Nanobody design against a Rugamonas Cache domain protein

The target is a Single Cache domain 2-containing protein from Rugamonas, possibly just one domain of it.

Target sequence: MATGRRSALRRLMLAAAALAPALPLSAAPATTADNGTAERTLALVRRAVAHLQQVGPQRAFADFSDPRGAFVDGTLYIAVNDAVSGVNLAHGLTPKVVGNSLLELQDSDGVFVIKKLIAVGNSPNHRGWIEYKWPHPLSHQWQRKRAYTERVGGVLVTSGYFP

The binder is a nanobody (VHH), with residues numbered sequentially along each chain rather than by an antibody scheme.

Starting nanobody: EVQLLESGGGLVQPGGSLRLSCAASGRTPSIYYMGWFRQAPGKGREFVATIYEVRDRTYYGDSVKGRFTISRDNSKNTAYLQMNSLRAEDTAVYYCAAATTALIVMRSPNDADYWGQGTQVTVSS

Predicted structure:
């Protein structure tokens, strides 16, 4: 471990989601103009929910966690968290976080992002939008992010964009 | 590519103090955590301390809490580890580490994305 970590910084990752700023990267093909939109974010979450219901969690979470897969779209990606514990179950940009509780995660304003997502999942409609600050995958600056989350059974399926 | 350069190690008597520095350089992605791990002979890397860029929140391993202080100097991209009340069991190679995701507090070697070369700290009784 003395030699440092191999090449993790070179993962070319772009997506916008509630829980994970992209690792940088270098030659991002998404331009500064591809911050996503509310419409595309909602559509991505809906498609992910349908996929989860069709193929079951084992296959769906693997598909969501593929940074080159069908559930990464520019700066948009899917994250899945346990709706009670906040443990990450899938992550389209930073798969190494799978299995970790993200309950302690705070944005630049000190907001506990996952606790806000859980509160939405426990609301009467089990879905909705929240806002918080998140590092933009290209600029690396903390910026306002809008995330849509929907509870499906015991998990929250989330994506987000930079307005 | 981030390069982390440690300095400040050396030989010190029990009860003494040392201050380690870690300077980050190179083409950097954003670094959200900087911290220190240590490795005594024949052992794995043990978490020492980490500092989060958000409000400079700090986290410490149980064995050093109250004796070590981590801080940073934004103008220099440098983290510091002030080590007071040193004991023989603090003898180790101390490695600076950095994490490029904000998602997880950097408390395990697997959370780190970059490592320094290490600096020896020897507390001789």
């Amino acid at each position: 471990m003395a030699t440092g970590r191999r090449s993790a910084l070179r993962r070319l990752m772009l997506a916008a989601a509630a829980l994970a700023p992209a690792l940088p990267l270098s030659a991002a093909p998404a331009t500064t103009a591809d911050n996503g939109t509310a419409e595309r974010t909602l559509a991505l979450v809906r498609r992910a929910v349908a996929h989860l219901q069709q193929v079951g969690p084992q296959r769906a979470f693997a598909d969501f966690s593929d940074p080159r897969g069908a559930f990464v779209d520019g700066t948009l990606y899917i994250a899945v968290n346990d709706a009670v514990s906040g443990v990450n179950l899938a992550h389209g940009l930073t798969p190494k976080v799978v299995g970790n509780s993200l309950l302690e995660l705070q944005d630049s304003d000190g907001v506990f992002v996952i606790k806000k997502l859980i509160a939405v999942g426990n609301s009467p409609n089990h879905r909705g939008w929240i806002e918080y600050k998140w590092p933009h995958p290209l600029s690396h600056q903390w910026q306002r992010k809008r995330a849509y989350t929907e509870r499906v059974g015991g998990v929250l399926v989330t994506s987000g964009y930079f307005p | 590519e981030v390069q982390l350069l440690e300095s400040g190690g050396g030989l010190v008597q029990p009860g003494g103090s040392l201050r380690l520095s870690c300077a980050a350089s190179g083409r950097t992605p954003s670094i959200y955590y900087m911290g220190w791990f240590r490795q005594a002979p024949g052992k794995g890397r043990e978490f020492v301390a980490t500092i989060y860029e958000v409000r400079d929140r700090t986290y410490y391993g149980d064995s050093v809490k109250g004796r070590f202080t981590i801080s940073r100097d934004n103008s220099k991209n440098t983290a510091y580890l002030q080590m007071n009340s040193l004991r023989a069991e603090d003898t180790a190679v101390y490695y600076c580490a950095a994490a490029t995701t904000a998602l997880i507090v950097m408390r395990s070697p697997n959370d780190a994305d970059y490592w320094g070369q290490g600096t020896q700290v020897t507390v001789s009784s």

The site spans the target's helical K96 and V97, strand residues including W134, H140 and W142, and a loop running through E104 to G110. Every structure and binding outcome here is computed, and nothing has been measured. Each mutant changes the binder and is compared with the parent, the best design so far. Changes carry forward only when a mutant becomes the parent.

1. Problem: Rate R107Y/D113E as a modification to predicted binding. Solution: Harmful, most likely. In the parent's CDR3, R107 forms a salt bridge with target E104, and D113 another with target K96. The mutant has no reliable pose. Tyrosine gives up a charge while glutamate keeps one, but their effects cannot be separated here.

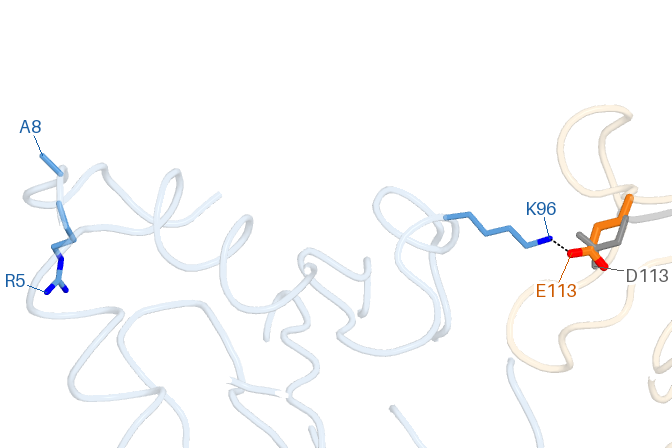
D113E near target K96, with the old side chain gray, the new one orange and target residues blue. Here and below, any dashes link polar atoms that lie close in one sampled model; the text follows the consensus of the predictions, so the two can differ.

2. Problem: If we make S30T/D113Q, do we lose predicted affinity? Solution: Yes, it falls. S30 in CDR1 only grazes target H140, whereas D113 pairs with target K96. The mutant cannot be placed confidently. Losing the negative charge is a plausible cause, though threonine may contribute.

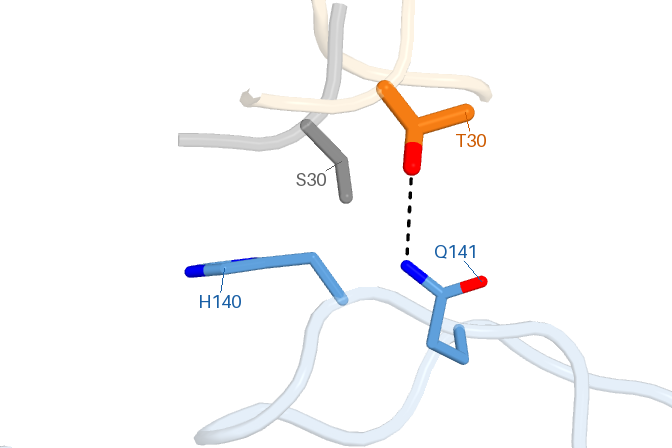
S30T near target H140 and Q141.

3. Problem: Suppose someone swaps in L103I. Is that an upgrade for predicted binding? Solution: No, more of a wash. This CDR3 leucine rests against target H91, T94, V97 and W134. Isoleucine trades target T94 for L102 and keeps the rest, suggesting that the patch accepts either shape.

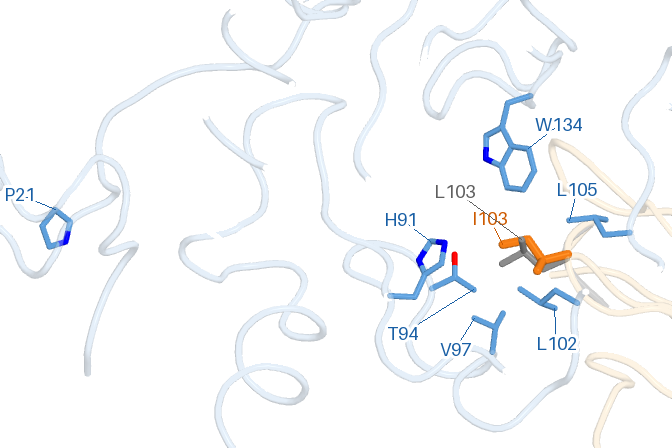
L103I among target H91, T94, V97, L102 and W134.

4. Problem: How does P29L rate for predicted binding? Solution: Neutral, most likely. P29 in CDR1 has no lasting contact. Leucine reaches target H140, but that extra touch apparently adds little.

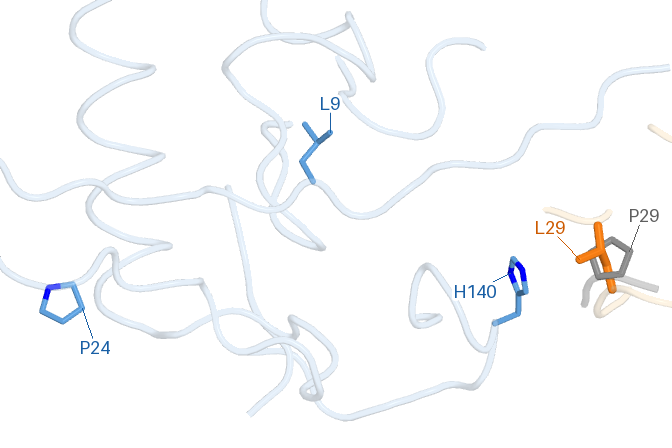
P29L near target H140.

5. Problem: If we make R55Q/D113F, do we lose affinity? Solution: Yes, it is expected to fall. R55 in CDR2 hydrogen-bonds to the backbone of target D109, and D113 pairs with target K96. Both charges disappear and no dependable pose emerges, so either change could be responsible.

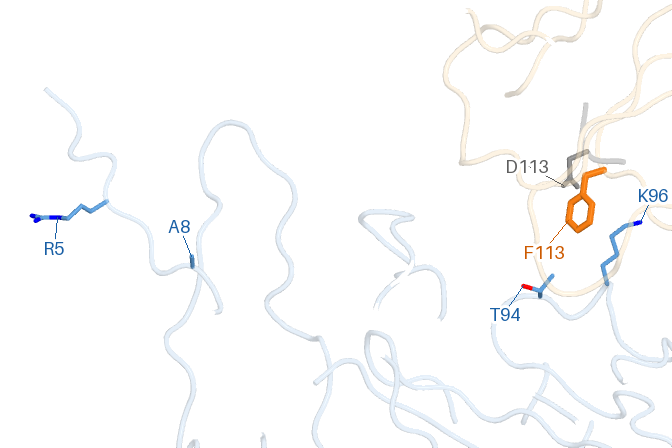
D113F near target T94 and K96.

6. Problem: Would S30Y/P109V be an upgrade for binding? Solution: No, the prediction is about even. Tyrosine turns S30's glancing touch on target H140 into packing, while CDR3 position 109 has no steady contact before or after. Again, added contact with that histidine brings no evident gain.

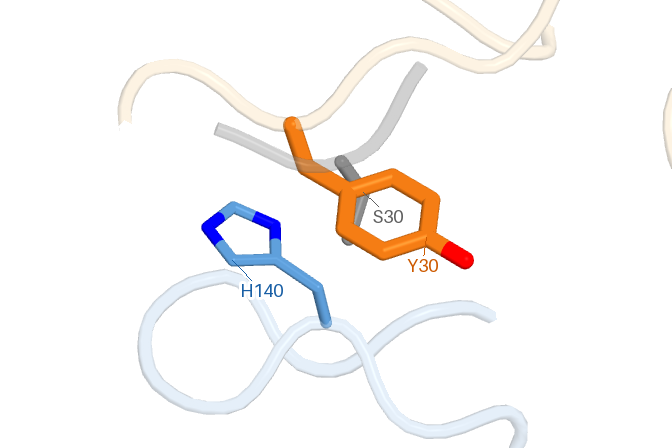
S30Y beside target H140.

7. Problem: Rate P29S/I104Y for predicted binding. Solution: Probably harmful. P29 has no steady partner, but I104 in CDR3 lies against target V97 and N100. The mutant's placement is uncertain. Tyrosine may be too bulky, although losing proline could also loosen CDR1.

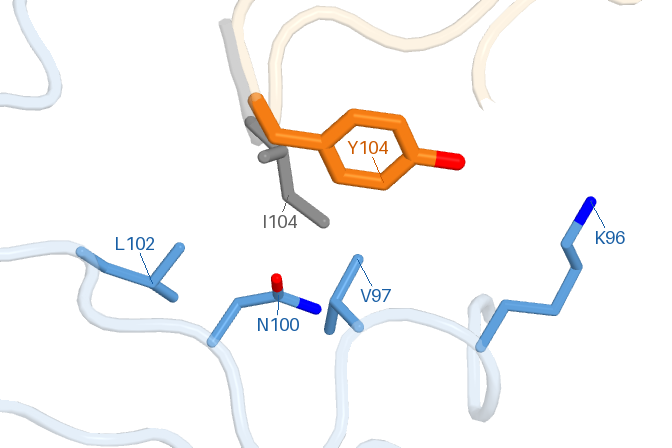
I104Y near target K96, V97 and N100.

8. Problem: Does P29L/S30Y cost us predicted affinity? Solution: Yes, it drops. The parent's small residues make little contact, and the mutant finds no convincing pose. Each replacement reaches target H140 in an earlier, neutral mutant, so together they may crowd one another.

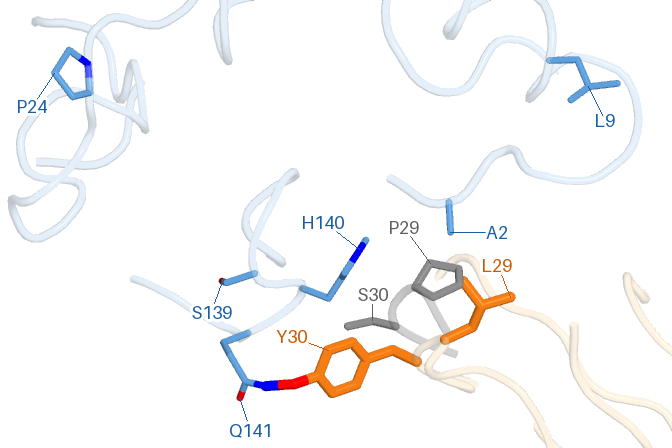
P29L/S30Y near target S139, H140 and Q141.

9. Problem: Suppose we swap in L103Q. Is that an upgrade? Solution: Yes, a predicted upgrade, and it becomes the parent. The side chain keeps target V97 and W134 while exchanging H91 and T94 for L102 and L105. Elsewhere, P29 gains packing with target H140, R55 with target G110, and I104 with target K96. Glutamine's longer, flexible side chain may let the whole binder seat better than leucine or isoleucine does.

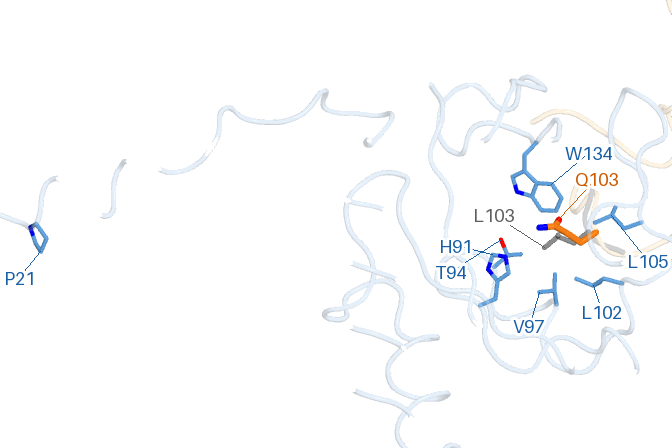
L103Q among target V97, L102, L105 and W134.

10. Problem: Rate I104F as a modification to predicted binding. Solution: Very harmful, most likely. I104 now lies against target K96, V97 and N100, and phenylalanine leaves no trustworthy pose. Both residues are hydrophobic, so the ring's size or shape is the likely trouble.

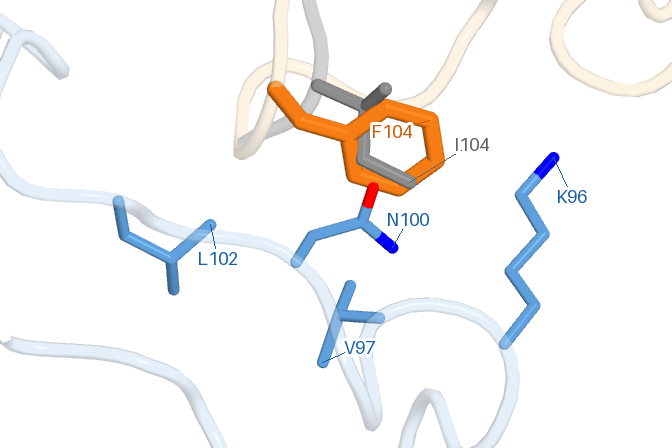
I104F near target K96, V97 and N100.

11. Problem: If we make D113W, do we lose predicted affinity? Solution: Yes, it falls sharply. Tryptophan cannot replace aspartate's salt bridge to target K96, and the mutant has no secure placement. Lost charge and added bulk may both count.

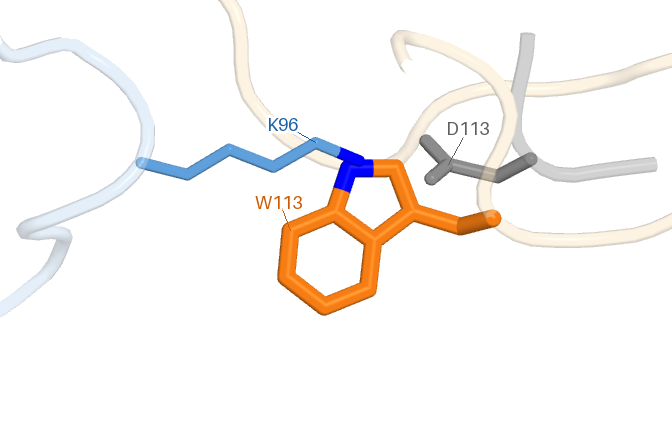
D113W near target K96.

12. Problem: Would Y52H/R55L be an upgrade for predicted binding? Solution: No, a large downgrade. These CDR2 residues hold the target's loop: Y52 hydrogen-bonds to its Q106 backbone, while R55 bonds to its D109 backbone and packs against its G110. The mutant's pose is unresolved. Histidine may fall short and leucine's side chain cannot hydrogen-bond, but neither is tested alone.

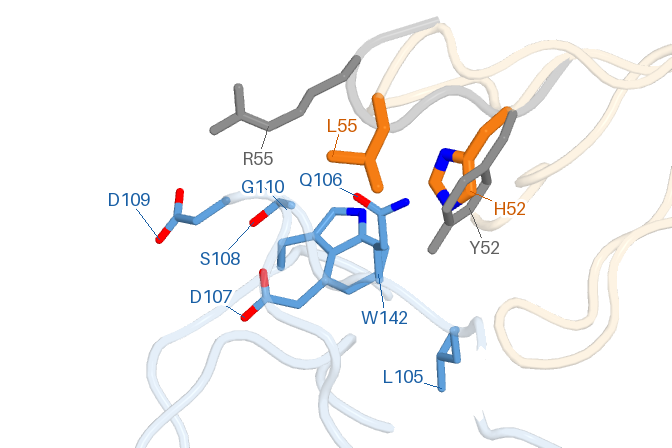
Y52H/R55L laid onto the parent's pose, near target Q106, D109 and G110.

13. Problem: How does R55Q alone rate for predicted binding? Solution: Harmful, most likely. Arginine's bond to the target D109 backbone and its packing on G110 give way to faint contacts with target Q106, S108, D109 and G110. This acidic loop seems to prefer a long, positive hydrogen-bond donor.

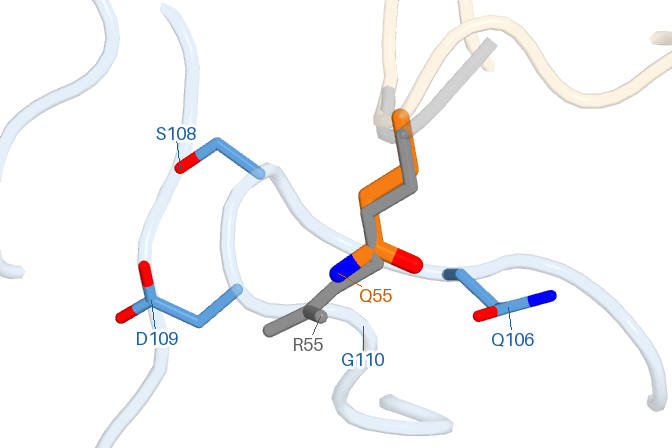
R55Q beside target Q106, S108, D109 and G110.

14. Problem: If we make R57P, is affinity lost? Solution: Yes, a steep fall is predicted. R57 in CDR2 only brushes target E104, Q106 and F112, yet the mutant has no reliable pose. Such light contacts hardly explain this, and proline may instead distort the binder's backbone.

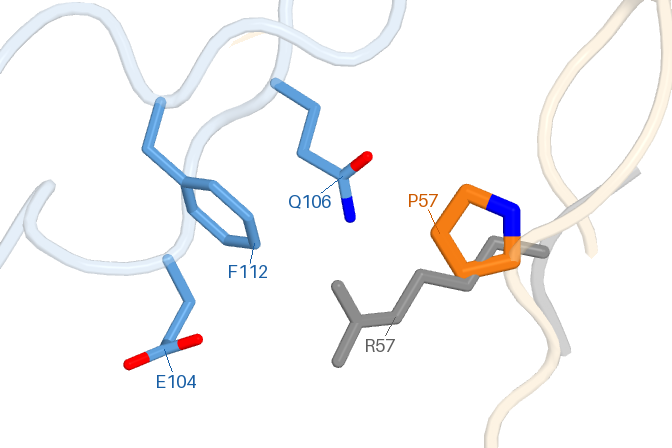
R57P laid onto the parent's pose, near target E104, Q106 and F112.

15. Problem: Suppose someone swaps in A102P. Is that an upgrade? Solution: Yes, predicted binding improves, giving a new parent. Alanine in CDR3 rests on target W142, whereas proline rests on target W134. Proline often sits well against aromatic rings and may also stiffen the loop in a useful shape.

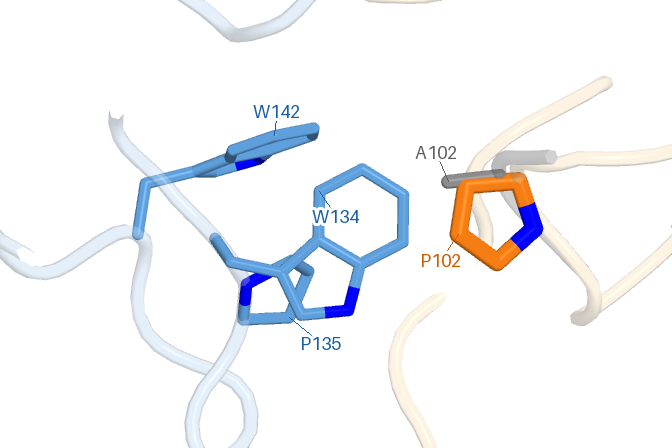
A102P near target W134, P135 and W142.

16. Problem: Rate D113E alone for predicted binding. Solution: Neutral, most likely. Glutamate preserves the salt bridge to target K96, so charge seems to matter more than length. This points toward R107Y as the burden in mutant 1, although the parent differs.

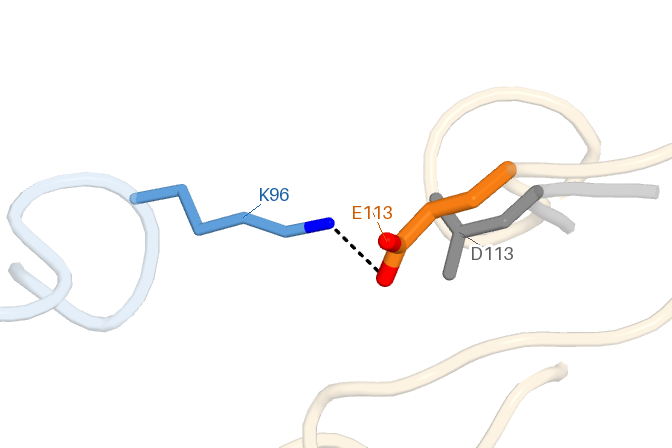
D113E beside target K96.

17. Problem: If we make I31T/E53V, do we lose predicted affinity? Solution: No, we gain it, and this mutant becomes the parent. CDR1 position 31 has no steady contact either way. In CDR2, valine gives up E53's hydrogen bond to target W142 and finds no lasting partner. However, R55 moves its backbone bond from target D109 to S108 and packs on target Q106, while R57 gains a salt bridge to target E104. Removing a negative charge near the acidic loop may help, but neither change can be credited alone.

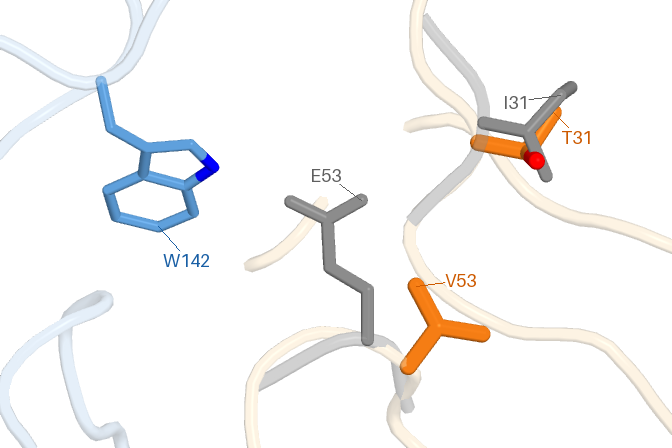
I31T/E53V with target W142.

18. Problem: Would T101D/I104Y be an upgrade for predicted binding? Solution: No, a large downgrade. T101 in CDR3 hydrogen-bonds to and packs on target K96, but aspartate merely skims target T94 and V97. Tyrosine keeps target K96 and V97 but loses N100, and D113's salt bridge breaks. New hydrogen bonds from Q103 to target H91 and from the N110 backbone to target K96 evidently do not compensate. Either change could have disturbed the fit around the lysine.

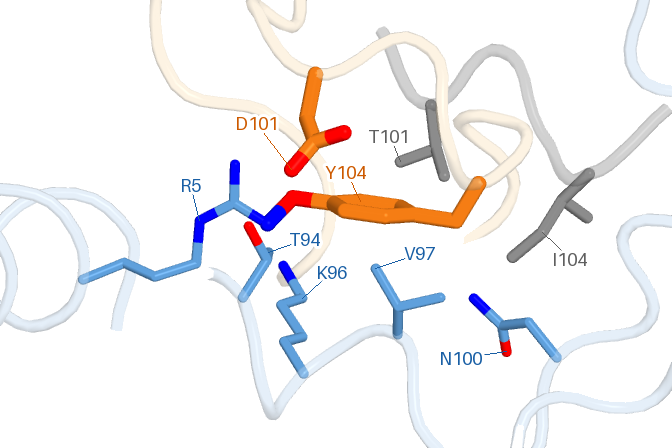
T101D/I104Y near target T94, K96, V97 and N100.

The best design is mutant 17, carrying I31T/E53V/A102P/L103Q. Its predicted binding is far better than the starting design's, and its interface is modelled with confidence.

Final nanobody: EVQLLESGGGLVQPGGSLRLSCAASGRTPSTYYMGWFRQAPGKGREFVATIYVVRDRTYYGDSVKGRFTISRDNSKNTAYLQMNSLRAEDTAVYYCAAATTPQIVMRSPNDADYWGQGTQVTVSS

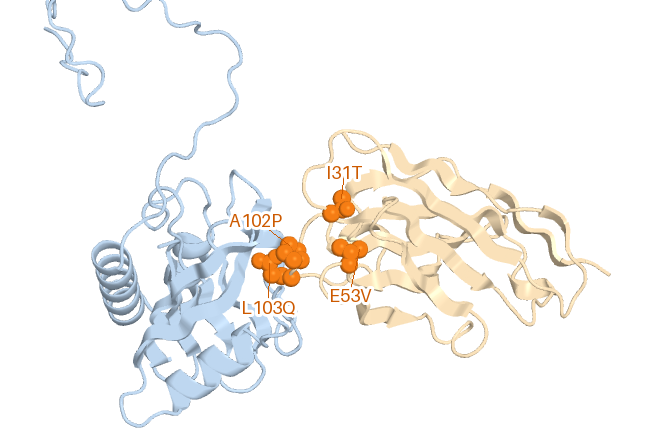
The final complex, with the target pale blue, the binder pale orange and side chains that differ from the start as orange spheres.

Around target K96 and V97, the predictions favor an acidic side chain at binder position 113, the hydrogen-bonding T101 and the aliphatic I104. Against target W134, they favor proline at 102 and glutamine at 103. Along the target's loop, the best model uses Y52 and R55 for backbone hydrogen bonds and R57 for a salt bridge to target E104. The binder's Y32 and V54, never varied, cover target W142, while a hydrogen bond to it from position 53 appears dispensable.

The predictions discourage aromatic rings at binder position 104, losing the charge at 113 or 55, proline at 57, and enlarging 29 and 30 together. Extra packing against target H140 shows no benefit on its own.